# Changing a minibinder against an Rrf2 family regulator

The target is an Rrf2 family transcriptional regulator from Verrucomicrobiota, or possibly one domain of it.

Target sequence: MFPYGKTASNAVAAMSYLAEGSGDPYFRASSVSISKGRNISKPLVAKVLTILSQAGLVGGAPGPGGGYYLAKPASEIFLIDIVRLFEKTEEADRCPFGPHWCGHNDPCPLHDQIVALRESGRTFLDETSLEVFVKNKSSDLV

Starting binder: SDDDDDISDDMFQEMFMYLVEYFAKYGGDFFELFKAAREFAKENGLSKSQMLKAFFRFILYLQ

The predicted pose of the binder on its target:
């Protein structure tokens, strides 16, 4: 059971693309540019942008002469704000790898490392804004 | 596949184990893990887009 798909990761990727250009207040990106820049299918980009726009994270419109941009400063949009729009929490009780990944009938020997890594990843989602894509465009994250 | 993500599930598993082992050995925050992911991507010929989406997929798998 893979309870989430690539929708949430593609949403973060799309937002990161908009964040990369957001240092310019006039920057706009078409859905086609986002699709090409992050290898996201056109139907999925359209779905993702609709959800992000309805949540107030993205401004703009599709079509000729339109374009998308961050509706708030990149420093005010956190990774968790994006992820929560696309991921459901009802699957949180299971091992993220499932029984198939963690071995069949035995505890995974990496359990403590996975728990620590999961907690570090949660902190990263909670505390990291899209500003990192603006500042790190050339050297760190992108 | 159902989207345009270019890396295979096998490649994702390799990256996943690489990052888990990196964290187990060196610790650090996810900025250090992101740097490790970039290194993995260069060694395996992954594009920036492939690496970025795989890295976020990695984080989300842990949740």
């Amino acid at each position: 059971m893979f309870p989430y798909g690539k929708t949430a990761s593609n949403a973060v990727a799309a937002m990161s693309y908009l964040a990369e250009g957001s240092g310019d207040p006039y920057f706009r990106a078409s859905s086609v540019s986002i699709s090409k820049g992050r290898n996201i299918s056109k139907p999925l980009v359209a779905k993702v942008l609709t959800i992000l726009s309805q949540a107030g994270l993205v401004g703009g419109a599709p079509g000729p002469g339109g374009g998308y941009y961050l509706a708030k400063p990149a420093s005010e949009i956190f990774l968790i704000d994006i992820v929560r729009l696309f991921e459901k929490t009802e699957e949180a009780d299971r091992c993220p790898f499932g029984p198939h990944w963690c071995g069949h009938n035995d505890p995974c020997p990496l359990h403590d490392q996975i728990v620590a890594l999961r907690e570090s990843g949660r902190t990263f989602l909670d505390e990291t804004s899209l500003e990192v894509f603006v500042k790190n465009k050339s050297s760190d994250l992108v | 596949s159902d989207d345009d993500d270019d890396i295979s599930d096998d490649m994702f598993q390799e990256m996943f184990m690489y990052l888990v082992e990196y964290f187990a050995k060196y610790g650090g925050d996810f900025f250090e893990l992101f740097k490790a992911a970039r290194e993995f991507a260069k060694e395996n010929g992954l594009s920036k887009s492939q690496m970025l989406k795989a890295f976020f997929r990695f984080i989300l798998y842990l949740q």

Every structure and binding outcome here is predicted by computer; none is measured.

The 63-residue binder has three helices. Helix 1 lies against target F97, W101 and the stretch around L117, while helix 2 reaches target F124 and L141. Helix 3 makes the broadest contact, setting hydrophobic side chains against target V12, V83 and L125 and polar ones against N10, R38 and N39.

Each mutant is built on the running best, and its changes carry forward only if predicted binding improves.

## D4→Q + F23→L

Binder D4, in the opening loop, grazes target N39, and F23, in helix 1, rests on target A116 and L117. D4→Q + F23→L appears to impair predicted binding.

Q4 stays peripheral, while L23 keeps only L117. The smaller side chain may cover this patch poorly, though the pair cannot separate the two effects.

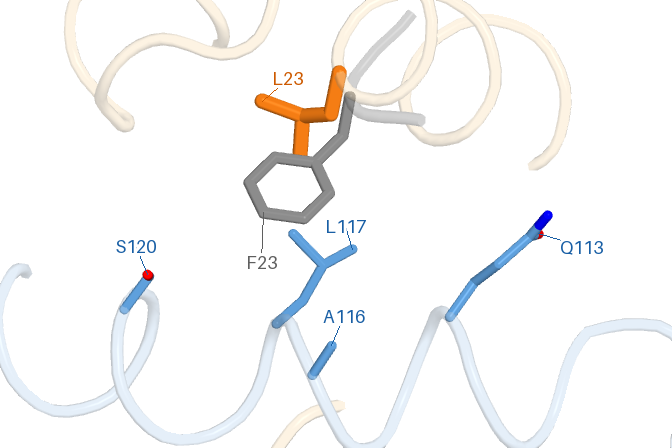
F23→L beside target A116 and L117, with the old side chain gray, the new one orange and target residues blue. Only one of the repeated predictions is pictured each time, with dashes for its possible hydrogen bonds; the discussion ignores those that don't recur across predictions.

## K53→Q + F56→R

In helix 3, K53 hydrogen-bonds to target N10 and the backbone of R38 and N39. F56 nestles among target S9, V12, L79 and F133. The computed call on this pair: far worse.

No reliable bound arrangement emerges. Burying arginine among hydrophobic residues could be costly, as could disturbing the lysine's bonds.

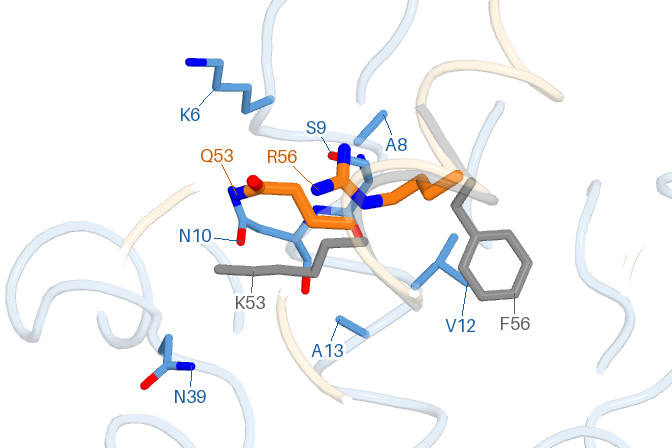
K53→Q + F56→R overlaid on the earlier pose, near target N10, V12 and N39.

## F23→Y

This change adds a hydroxyl to the ring lying on target A116 and L117. With F23→Y, the modelled complex seems about as tightly bound.

Tyrosine keeps both contacts, suggesting that the ring is what matters.

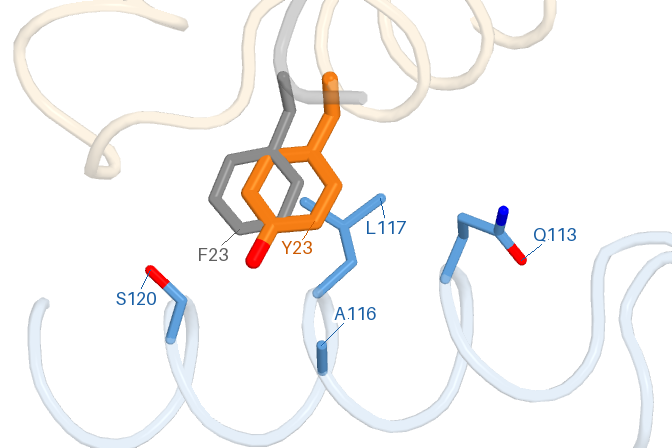
F23→Y next to target A116 and L117.

## L62→K

Near the end of helix 3, L62 leans on target L117 and R118, and its backbone hydrogen-bonds to R118. For predicted binding, L62→K is very harmful.

The binder can no longer be placed with confidence. Lysine probably sacrifices hydrophobic contact while bringing positive charge close to an arginine.

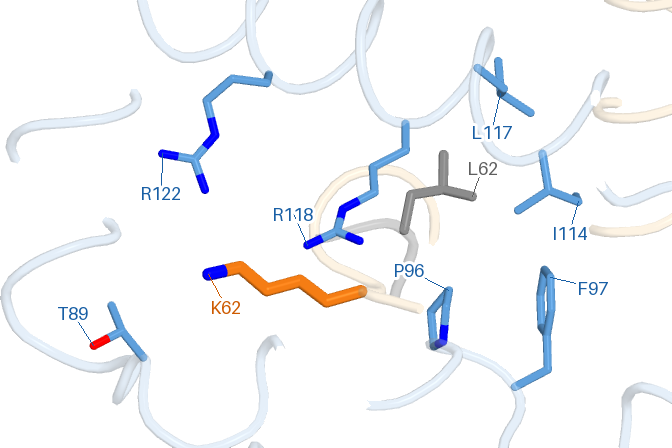
L62→K overlaid on the earlier pose, by target L117 and R118.

## L52→R + K53→E

Helix 3's L52 touches target R38 and F133, next to K53 and its hydrogen bonds. With L52→R + K53→E, binding is expected to decrease relative to the running best.

Both new residues only skim the target. Glutamate cannot donate hydrogen bonds to backbone carbonyls as lysine does, which may be part of the cost.

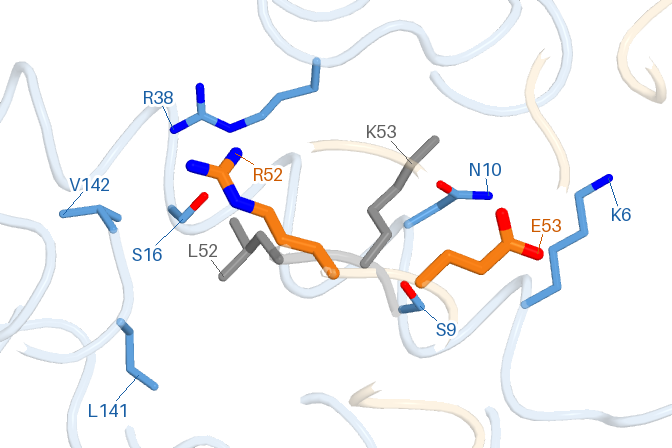
L52→R + K53→E near target K6, S9 and R38.

## K53→Y

Here the lysine bonded to target N10, R38 and N39 changes alone. If K53→Y is built in, the target is predicted to find the binder a much looser partner.

The bound position becomes uncertain. A rigid ring seems a poor substitute for a flexible chain whose tip donates several hydrogen bonds.

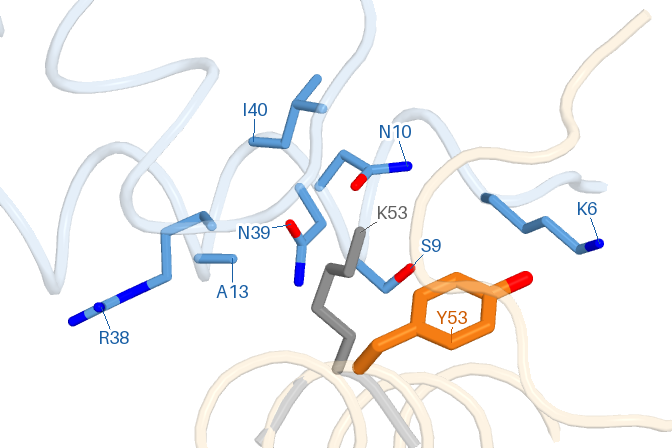
K53→Y overlaid on the earlier pose, among target N10, R38 and N39.

## L60→R

L60, in helix 3, fits against target Y4, A8, S9 and V83. L60→R appears to weaken modelled binding.

Arginine keeps V83, reaches target G5 and bonds to the backbone of F86, but sits close to K88. Charge repulsion and lost packing probably outweigh the new bond.

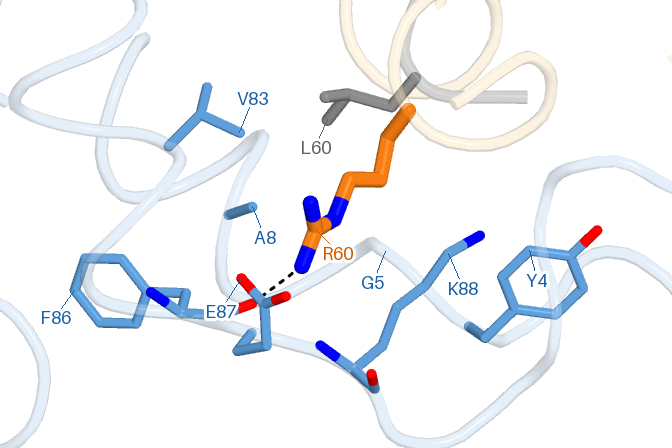
L60→R with target V83, F86 and K88.

## F30→M

F30, in helix 2, covers target L117, S120, G121 and F124. The computed call on F30→M: better, making this the running best.

Methionine keeps all but L117. Elsewhere, binder R57 gains contact with target K6, and binder M17 leaves target W101. A flexible chain may fit more comfortably, but the contacts offer no clear explanation.

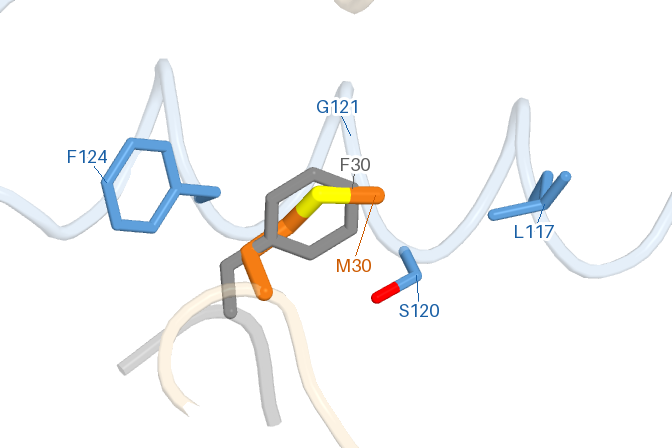
F30→M against target S120, G121 and F124.

## F56→Y + L62→M

Binder F56 now touches target S9, V12, L79, F124 and F133, while L62 meets target I114, L117 and R118. With F56→Y + L62→M, the modelled complex seems far more loosely bound.

Y56 loses L79 and F124, and M62 lacks the backbone bond to R118. A hydroxyl may be unwelcome in the hydrophobic pocket, though either change could be responsible.

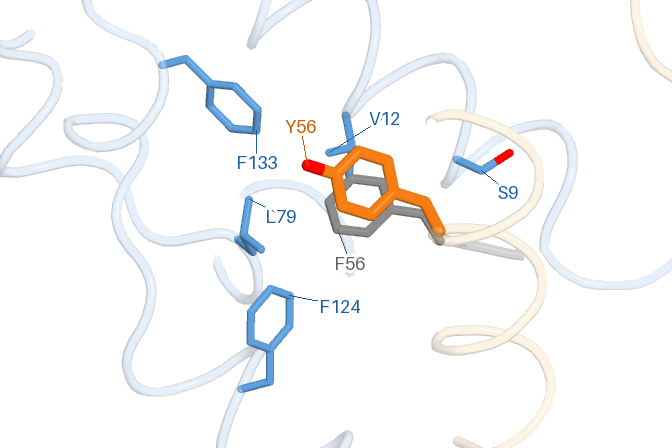
F56→Y among target V12, L79, F124 and F133.

## K53→Y on the M30 design

In the running best, K53 still bonds to target N10, R38 and N39, and touches A13. For predicted binding, K53→Y is harmful here too.

Tyrosine lies against target K6, S9 and N10 without those hydrogen bonds. A new salt bridge from binder D6 to target K6 apparently cannot compensate.

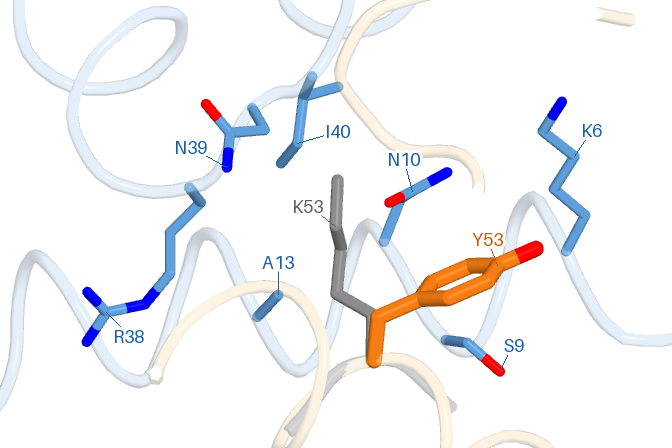
K53→Y beside target K6, S9 and N10.

## D29→N + M30→K

Loop residue D29 brushes target S120, and M30 covers target S120, G121 and F124. With D29→N + M30→K, binding is expected to fall sharply relative to the running best.

N29 makes no lasting contact, and K30 keeps only F124, which binder F31 loses. Charge probably suits this uncharged patch badly, although neither change is tested alone.

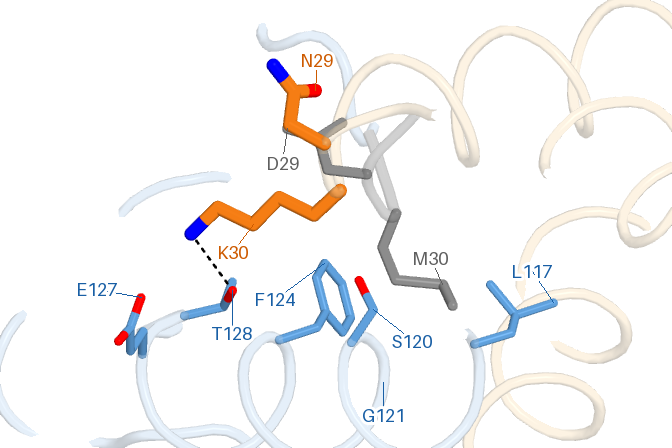
D29→N + M30→K near target S120, G121 and F124.

## Y61→W

Y61, in helix 3, rests on target F2 and P96 and bonds to the latter's backbone. With Y61→W built in, the target is predicted to find an essentially unchanged partner.

Tryptophan keeps both packing contacts without the bond, so aromatic surface may be enough here.

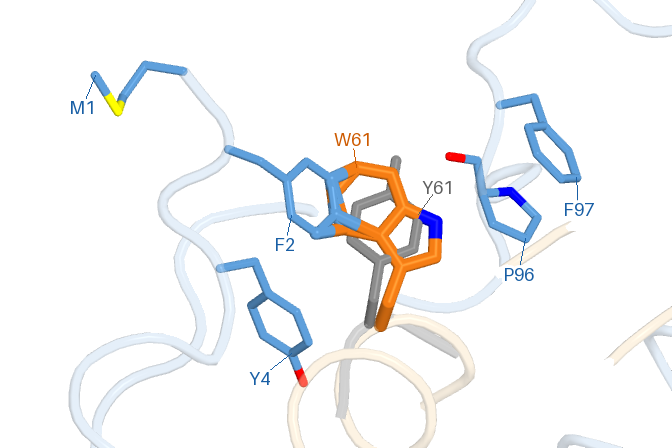
Y61→W alongside target F2 and P96.

## S49→D + I59→V

In helix 3, S49 hydrogen-bonds to target N39 and the R38 backbone, while I59 sits on target G121, F124 and L125. S49→D + I59→V appears to leave predicted binding about level.

Valine retains the same neighbours. Aspartate loses both bonds but stays against target R38, whose opposite charge might offset the loss.

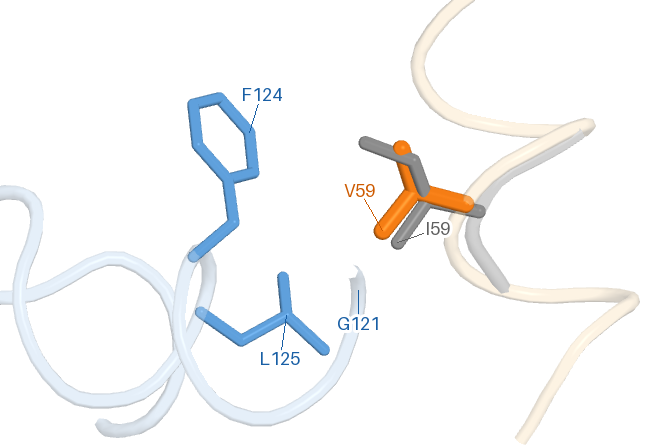
I59→V facing target G121, F124 and L125.

## F23→L

Binder F23 now spans target Q113, A116 and L117. The computed call on F23→L alone: far worse.

Leucine reaches only L117, and binder V20 and L62 lose target L117 and I114, respectively. Since tyrosine is tolerated in the starting design, this site seems to need a broad aromatic face.

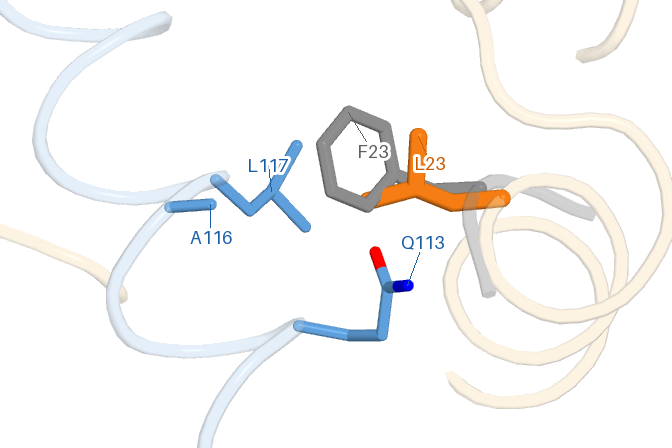
F23→L by target Q113, A116 and L117.

## L52→E

In the running best, L52 only lightly touches target S16, R38 and F133. With L52→E, the modelled complex seems more loosely bound.

Glutamate finds no steady partner, even with target R38 nearby, and binder F34 loses target L141. Leucine may support the surrounding packing more than its own contacts suggest.

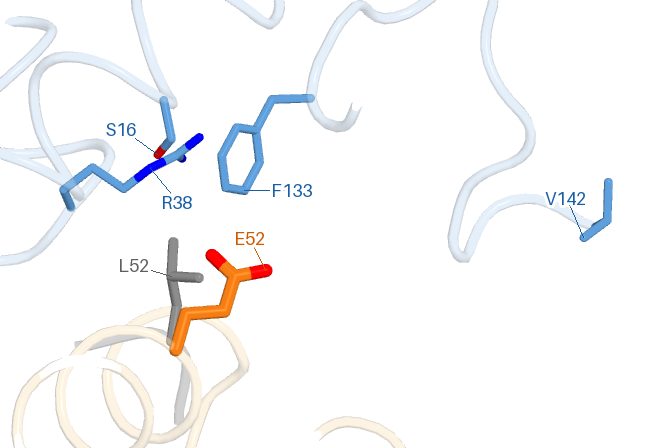
L52→E near target S16, R38 and F133.

## A24→I + F34→Y

A24, in helix 1, touches target Q113, and F34, in helix 2, lies on target L141. For predicted binding, A24→I + F34→Y is beneficial, and both changes are kept.

Isoleucine retains Q113 and extends to target L110. Tyrosine stays on L141 and adds a hydrogen bond to its backbone. Either or both may outweigh the contacts that binder V20 and L62 lose around target I114.

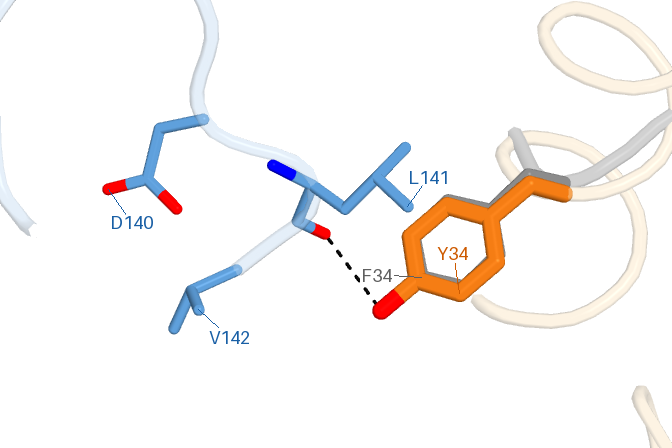
F34→Y beside target D140, L141 and V142.

## The final design: A24→I + F30→M + F34→Y

The overall best carries these three changes. It is predicted to bind far better than the start, with a confidently modelled interface.

Final binder: SDDDDDISDDMFQEMFMYLVEYFIKYGGDMFELYKAAREFAKENGLSKSQMLKAFFRFILYLQ

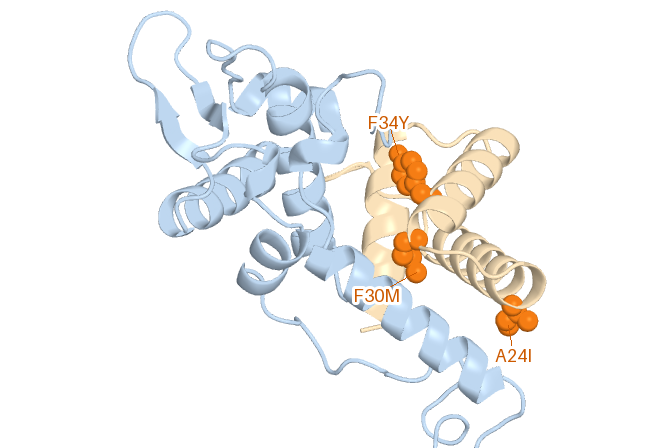
The final complex, with the target pale blue, the binder pale orange and the changed side chains as orange spheres.

## What this target wants

The predictions favor a hydrophobic helix 3 with a polar anchor. Binder K53 supplies the anchor, bonding to target N10, R38 and N39. Around it, they favor phenylalanine at 56 and leucine at 52, 60 and 62, though the evidence for 56 comes only from paired changes.

On the other helices, they favor an aromatic ring at binder position 23 and methionine at 30, plus isoleucine at 24 together with tyrosine at 34. There is some freedom elsewhere: tryptophan at 61 is tolerated, as is aspartate at 49 paired with valine at 59.

They argue against shrinking position 23 to leucine, replacing K53, or putting charged side chains at the binder's hydrophobic contact positions.